Substitutions in a minibinder against Neorickettsia holo-[acyl-carrier-protein] synthase

The target is holo-[acyl-carrier-protein] synthase from Neorickettsia.

Target sequence: MKKKTSIGVDIVKLSRIEKVLELYQQKFLSRFFDMNEIKEAKAHCGKGMVSYLAKRFAAKEAIIKARGHGIGLAIKQISIRNNCKGKPFIYFKDRMLRNSQISLSDDGDYAIAFVVLGDRI

Starting binder sequence: EITLHRLFGSSGLLLMLMIEQLKTREEAIELGEFVYKETGRYSREATINVIVNEFEEVQAEKQ

Predicted complex (target, then binder):
């Protein structure tokens, strides 16, 4: 009974992420993202940065839903990192979650994340 | 019970960030007004009460 899988999905408005980023700047970034994600986000320009952050924010919300234990999780210990082919993977405390998968998408003012969580976090 | 996610949808974590930045109970009431205006999922009083209570819990943890 050691292998359980759970799913989570979340959808986020890009405009809401943009507004929070404008209002809180580094406080927003440091609250929800690790340094790898912040560095990658800052490599994007304008709307690209917002899209990047929105997808990762949706991912973290989806992971929390899949885990079933809400706000107590240290969110910035979750890192969503792309491999060289652009495929996203979930890292927790700098270790890849090998039994979990994630898919990210955005279109218009929305970003969506879908997570299959097979690792304990 | 009315959670921040029920109150603000998928932006419940963002609402927690906003609450953490508040300094006074009056600011918490104003945030509650804003959330009520933005969502209207619950009554004005219920919305404000949830946010004020969460603000007070955050302040108690700082002491």
């Amino acid at each position: 009974m050691k292998k359980k899988t759970s799913i989570g999905v979340d959808i986020v408005k890009l405009s809401r992420i943009e507004k929070v980023l404008e209002l809180y700047q580094q406080k927003f970034l440091s609250r929800f993202f690790d340094m790898n994600e912040i560095k990658e986000a800052k490599a994007h320009c304008g709307k690209g940065m917002v899209s990047y952050l929105a997808k990762r924010f949706a991912a973290k919300e989806a992971i929390i839903k899949a885990r079933g234990h809400g706000i107590g999780l240290a969110i910035k210990q979750i890192s969503i990192r792309n491999n060289c082919k652009g495929k996203p993977f979930i890292y927790f405390k700098d270790r890849m979650l090998r039994n979990s998968q994630i898919s990210l998408s955005d279109d218009g003012d929305y970003a969506i994340a879908f997570v299959v969580l097979g690792d304990r976090i | 019970e009315i959670t921040l996610h029920r109150l603000f949808g998928s932006s419940g974590l963002l609402l927690m960030l906003m609450i953490e930045q508040l300094k006074t109970r009056e600011e918490a009431i104003e945030l509650g007004e804003f959330v009520y205006k933005e969502t209207g999922r619950y009554s004005r009083e219920a919305t404000i009460n949830v946010i004020v209570n969460e603000f007070e819990e955050v302040q108690a943890e700082k002491q």

All structures and outcomes are computed rather than measured, with each effect judged by comparing predicted interfaces.

Round 1. The binder takes histidine in place of Ser11 and tyrosine in place of Glu20, both in helix 2. The starting design cannot be placed reliably on the target, so its contacts are unknown. In predicted binding, the advantage goes to the running best, here the starting design. The variant's placement is also uncertain, leaving the result unexplained.

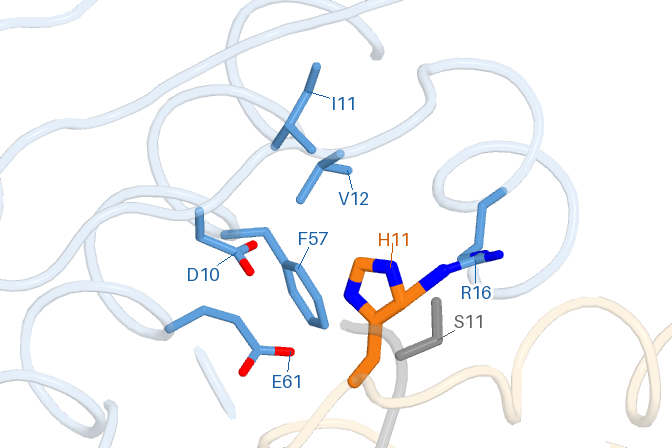
Histidine (orange) in place of binder Ser11 (gray), with target residues including Val12, Arg16 and Phe57 (blue). Dashes in these pictures mark polar contacts in a single prediction; only those that persist from model to model count as bonds in the text.

Round 2. Methionine is put in place of His5 in helix 1, and phenylalanine in place of Gln21 in helix 2. Computed scoring against the target places the pair below the running best. No dependable complex emerges to show which substitution is responsible.

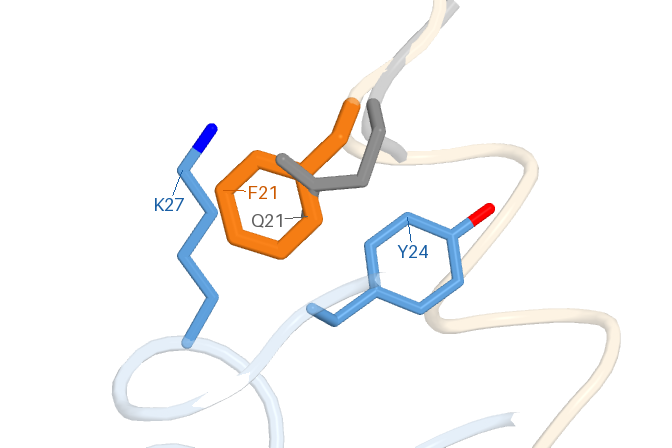
Phenylalanine in place of binder Gln21, with target Tyr24 and Lys27.

Round 3. The variant has alanine in place of Gln21 and, in helix 3, tryptophan in place of Phe34. Once these are introduced, predicted binding is neither appreciably tighter nor weaker. The binding mode stays unresolved, and the starting design is retained.

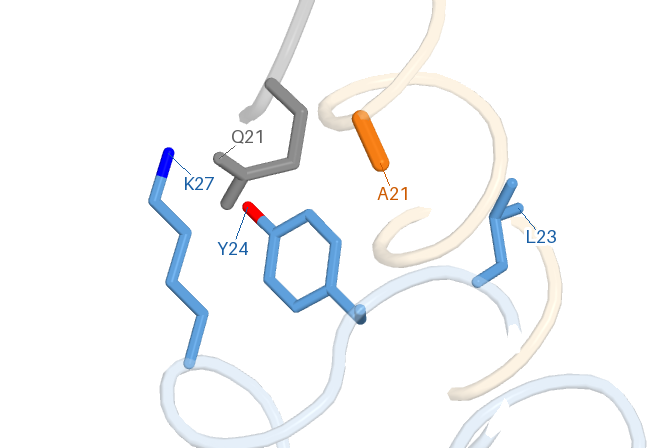
Alanine in place of binder Gln21, with target Leu23, Tyr24 and Lys27.

Round 4. Tryptophan in place of Phe34 is tested alone. Predicted affinity is higher than for the running best, and the substitution is carried forward. The binder now adopts a defined position, with Trp34 against target Lys19, whose aliphatic stretch may suit the larger ring. By comparison, alanine at position 21 appears to cancel this benefit in round 3.

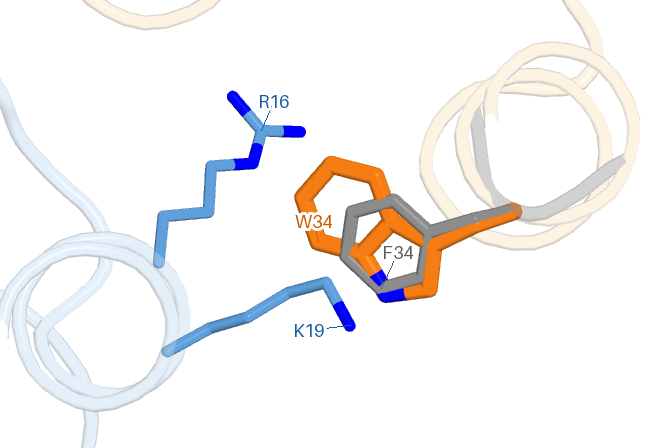
Tryptophan in place of binder Phe34, with target Arg16 and Lys19 and the old binder superimposed on the new pose.

Round 5. Valine is put in place of Gln21, which rests on target Tyr24 and hydrogen-bonds to target Lys27. The running best holds the advantage in predicted binding. The variant has no clear placement, plausibly because short, branched valine cannot supply the hydrogen bond.

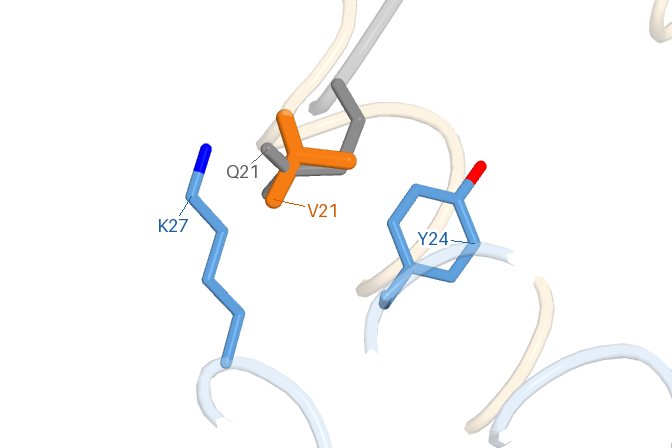
Valine in place of binder Gln21, with target Tyr24 and Lys27.

Round 6. Valine in place of Gln21 is combined with glutamate in place of Ser11, a hydrogen-bond partner of target Arg16. The prediction places this variant below the running best, and its contacts cannot be assigned. Since valine is unfavorable alone, the effect of glutamate is unclear.

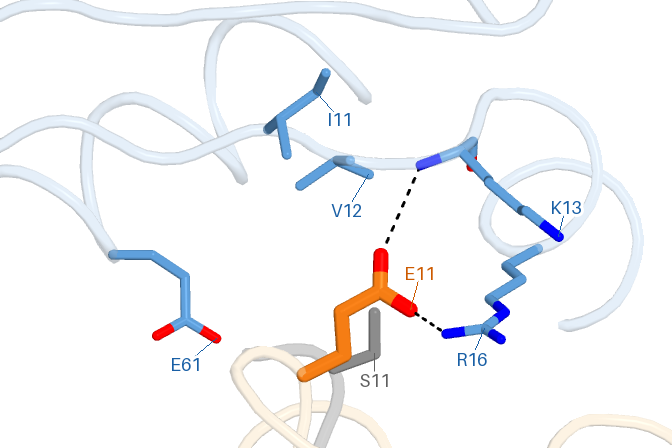
Glutamate in place of binder Ser11, with target Lys13, Arg16 and Glu61.

Round 7. The binder takes glutamate in place of Leu17 in helix 2 and leucine in place of Glu38 in helix 3. Leu17 lies against target Tyr24, Phe28 and Phe32, while Glu38 forms salt bridges with target Lys13 and Arg16. With both introduced, predicted binding becomes far weaker and the complex is poorly defined. A charge among aromatic rings and the loss of the ion pairs could each be costly.

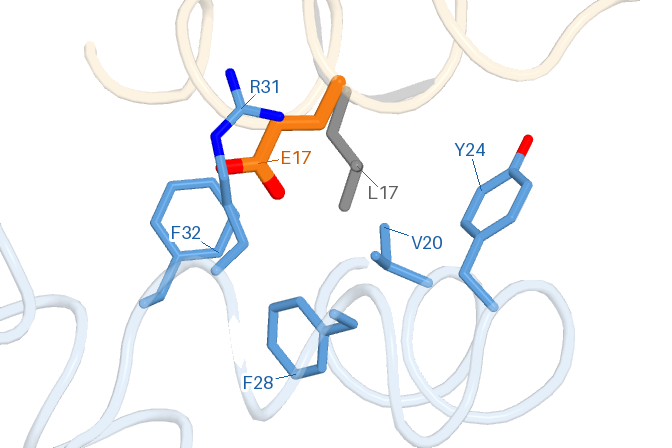
Glutamate in place of binder Leu17, overlaid on the earlier design's pose, with target Tyr24, Phe28 and Phe32.

Round 8. Lysine is put in place of Ser10, a helix 2 residue that hydrogen-bonds to target Asp10 and the backbone of target Ile11. Modelled affinity is lower than for the running best, with no trustworthy binding geometry. Although its charge complements the aspartate, lysine may be too long for this site.

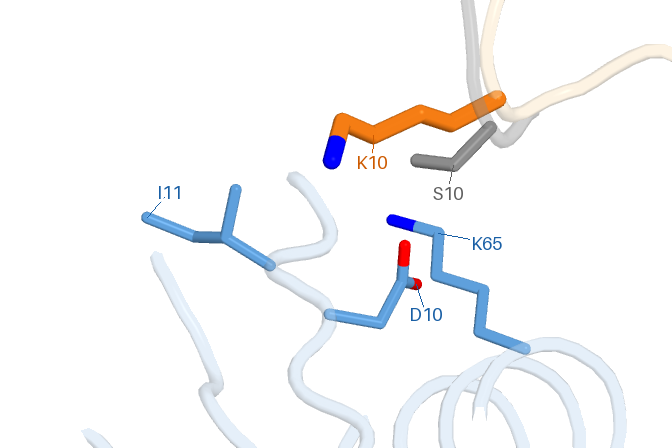
Lysine in place of binder Ser10, with target Asp10, Ile11 and Lys65.

Round 9. The variant has serine in place of Glu1, a loop residue without a stable target contact, and arginine in place of Leu13, which touches target Phe32 from helix 2. The predicted advantage goes to the variant, and both substitutions are kept. Arg13 retains the Phe32 contact and adds a salt bridge to target Glu61. Binder Ser10 gains a hydrogen bond to target Lys65, and binder Leu14 reaches target Phe32. Because Ser1 also lacks a stable contact, arginine is the likelier contributor, though it is not tested alone.

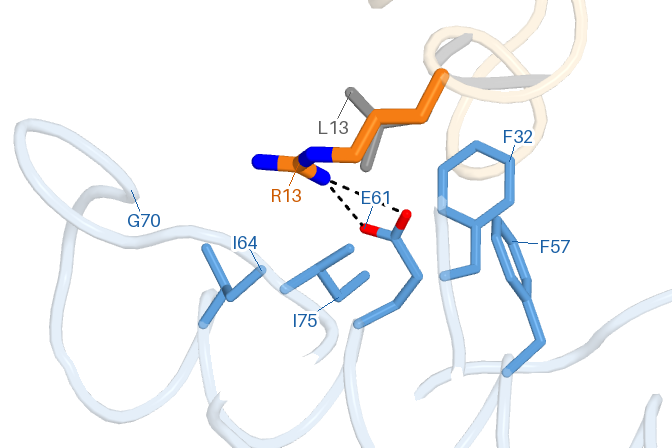
Arginine in place of binder Leu13, with target Phe32, Phe57 and Glu61.

Round 10. Helix 2 receives tryptophan in place of Met18, which contacts target Lys19 and Tyr24, and glutamine in place of Glu20, which pairs with target Arg31. Computed scoring places the variant far below the running best, without a reliable position on the target. The bulky ring may not fit, and neutral glutamine cannot keep the salt bridge.

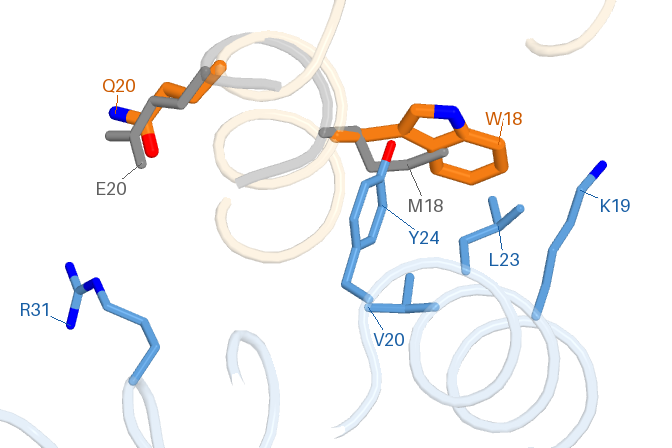
Tryptophan and glutamine in place of binder Met18 and Glu20, with target Lys19, Tyr24 and Arg31.

Round 11. The binder takes phenylalanine in place of Arg13, the partner of target Glu61, and tyrosine in place of Glu38, the partner of target Lys13 and Arg16. It becomes a far weaker binder in the prediction, and its orientation is unresolved. Removing complementary charges at both sites is a plausible cause.

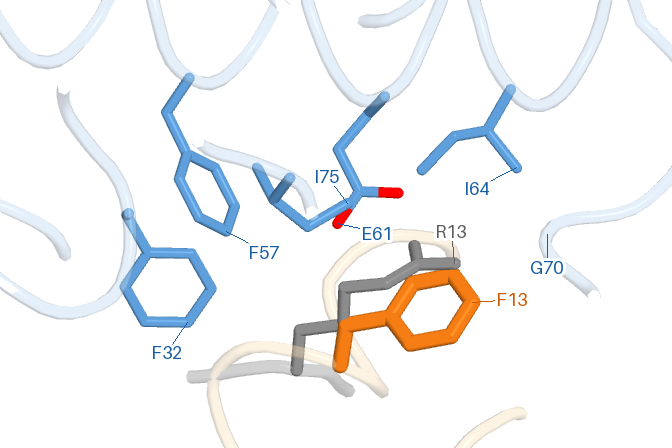
Phenylalanine in place of binder Arg13, with target Phe32, Phe57 and Glu61.

Round 12. Asparagine is put in place of Ser10, now hydrogen-bonded to target Asp10 and Lys65. Expected affinity is lower than for the running best. Asn10 keeps both bonds and adds packing against the aspartate, so the contacts do not explain the decline. Together with round 8, it suggests a preference for a small side chain.

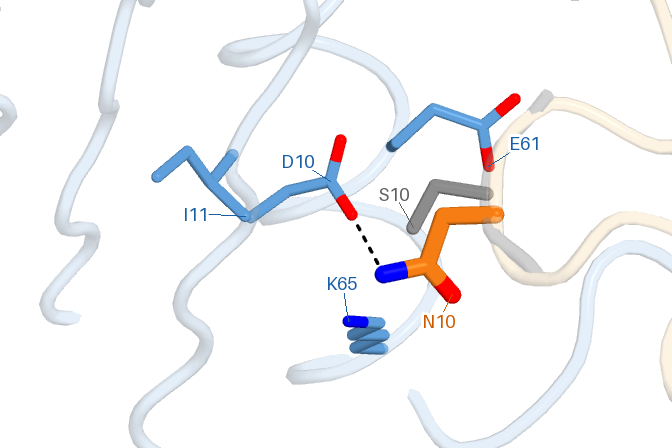
Asparagine in place of binder Ser10, with target Asp10 and Lys65.

Round 13. The variant has phenylalanine in place of Ser11, which hydrogen-bonds to target Arg16, and asparagine in place of Gln21, which meets target Tyr24 and Lys27. Predicted binding gives a large advantage to the variant, which becomes the running best. Phe11 lies against target Arg16, and Asn21 preserves the glutamine's contacts. Binder His5 now touches and hydrogen-bonds to target Glu61, and binder Ser10 reaches target Phe57, while some contacts lapse, including that of binder Phe8 with target Arg16. The binder may settle into a better fit, but neither substitution can be credited separately.

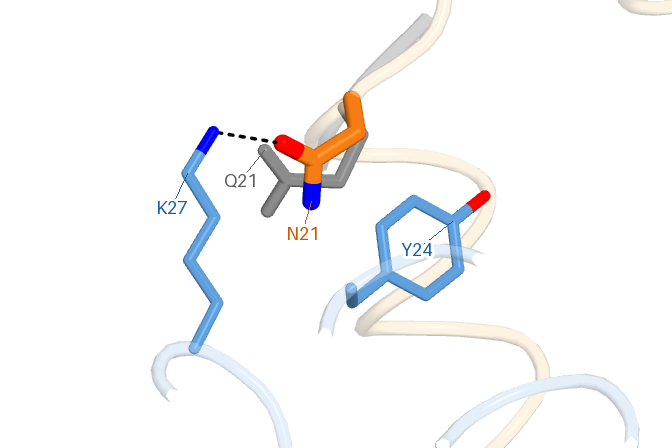
Asparagine in place of binder Gln21, with target Tyr24 and Lys27.

Round 14. Serine is put in place of Phe11, which covers target Arg16, and glutamate in place of Asn21, which hydrogen-bonds to target Lys27. The prediction ranks the pair far below the running best. Ser11 hydrogen-bonds to the arginine and Glu21 forms a salt bridge with the lysine, but binder His5 and Ser10 lose the contacts gained in round 13. The new ion pair apparently does not compensate.

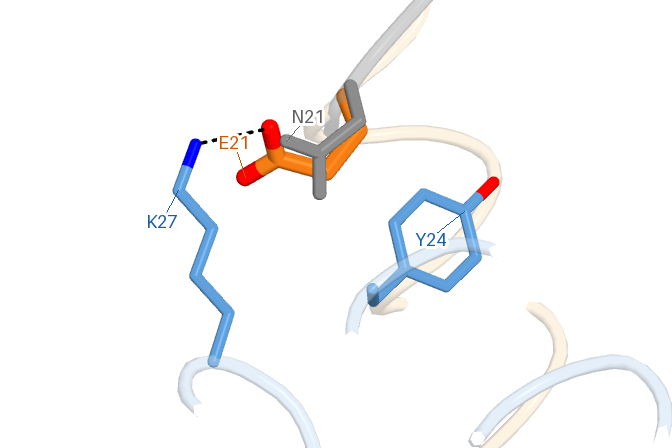
Glutamate in place of binder Asn21, with target Tyr24 and Lys27.

Round 15. Helix 2 receives valine in place of both Leu14 and Met18. Leu14 sits among target Arg16, Ile17, Val20, Phe28, Phe32 and Phe57, and Met18 spans target Lys19, Val20 and Tyr24. Once the valines are introduced, modelled binding becomes far weaker. Val14 reaches only target Val20 and Phe57, and Val18 only target Tyr24, suggesting that valine is too short to fill this hydrophobic surface.

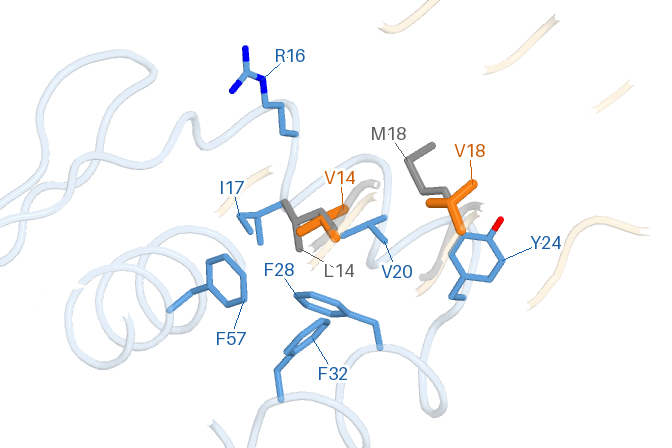
Valine in place of binder Leu14 and Met18, with target Val20, Tyr24, Phe28 and Phe57.

Round 16. The binder takes serine in place of Phe11 and aspartate in place of Glu38. Both outgoing residues contact target Arg16, and Glu38 also pairs with target Lys13. Predicted affinity is far lower than for the running best. Asp38 keeps the salt bridges and Ser11 engages the arginine, yet binder His5 and Ser10 lose the same contacts as in round 14. That recurrence points to the removal of Phe11, although the shorter acid may also matter.

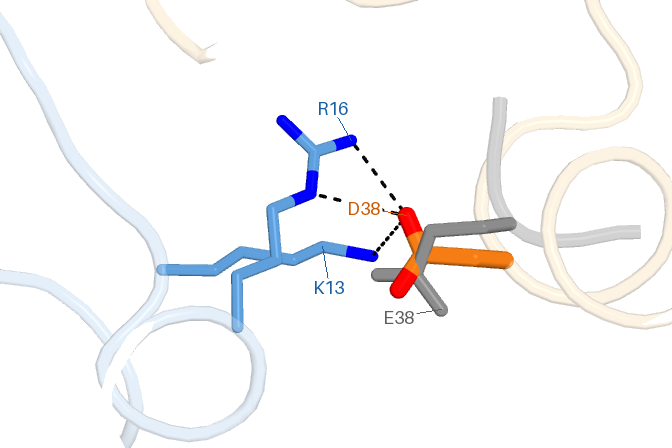
Aspartate in place of binder Glu38, with target Lys13 and Arg16.

Round 17. The variant has histidine in place of Ser10, which contacts target Asp10, Phe57 and Glu61, and valine in place of Leu14 on the hydrophobic surface. The running best has a large advantage in predicted binding. His10 keeps the serine's partners and adds target Val12, but Val14 again touches only target Val20 and Phe57. Lost packing probably contributes, perhaps alongside crowding by histidine.

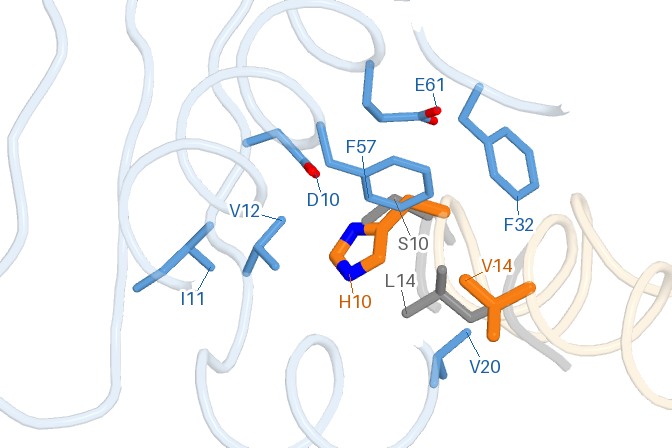
Histidine and valine in place of binder Ser10 and Leu14, with target Asp10, Val12, Val20 and Phe57.

Round 18. Glutamate is put in place of Trp34, which leans on target Lys19. Computed scoring places it below the running best. Glu34 forms a salt bridge with that lysine, while binder Met18 loses touch with it. Broad nonpolar contact seems to be worth more here than charge pairing.

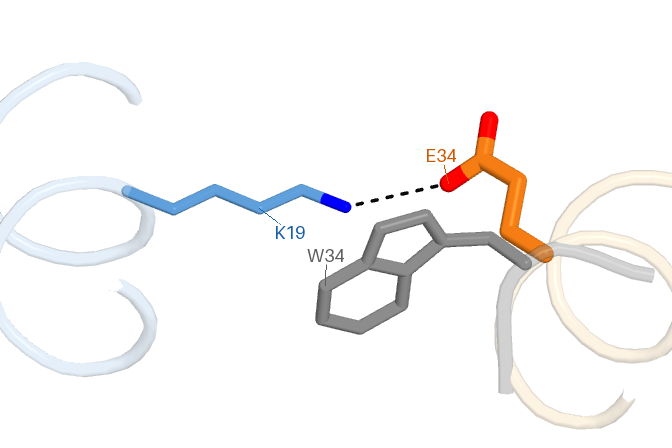
Glutamate in place of binder Trp34, with target Lys19.

Round 19. The binder takes aspartate in place of Phe11, beside target Arg16, and tyrosine in place of Leu14, on the hydrophobic surface. With both introduced, it is predicted to bind far more weakly. Asp11 forms a salt bridge with the arginine, but Tyr14 lacks the leucine's contacts with target Arg16, Ile17 and Phe28. The rigid, more polar ring may fit poorly, though the two effects cannot be separated.

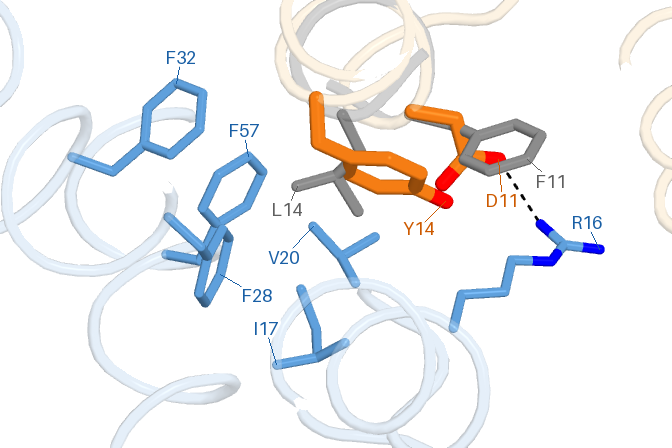
Aspartate and tyrosine in place of binder Phe11 and Leu14, with target Arg16, Val20, Phe32 and Phe57.

The best design overall is that of round 13, which carries Ser1, Phe11, Arg13, Asn21 and Trp34. It has a confidently modelled interface and is predicted to bind far better than the starting design.

Final binder sequence: SITLHRLFGSFGRLLMLMIENLKTREEAIELGEWVYKETGRYSREATINVIVNEFEEVQAEKQ

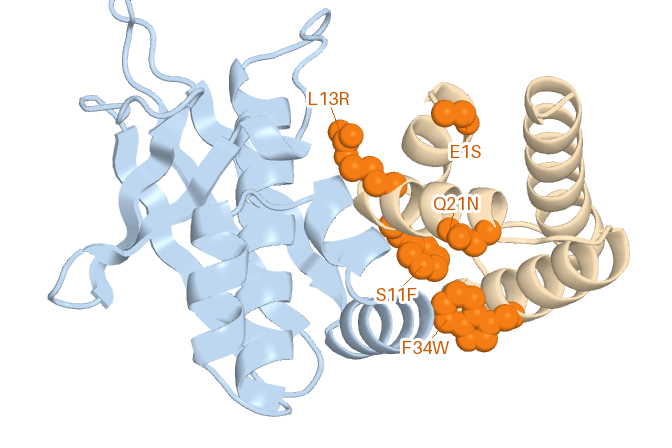
The final complex, with the target in pale blue, the binder in pale orange and side chains that differ from the start as orange spheres.

The predictions favor a hydrophobic center on binder helix 2, where Leu14, Leu17 and Met18 together cover target Val20, Tyr24, Phe28, Phe32 and Phe57. Complementary charges surround it: binder Arg13 pairs with target Glu61, binder Glu20 with target Arg31, and binder Glu38 with target Lys13 and Arg16. The preferred polar contacts come from a small serine at binder position 10, facing target Asp10, and a neutral amide at position 21, facing target Tyr24 and Lys27, with binder His5 also bonding to target Glu61. Aromatic rings at binder positions 11 and 34 are favored against target Arg16 and Lys19.

The predictions disfavor larger residues at binder position 10, alanine or valine at 21, and glutamate at 34 despite its salt bridge. On the less certain evidence of paired substitutions, they also disfavor acids at 11 or 21, removal of the surrounding charges, and shorter, bulkier or charged side chains in the hydrophobic center.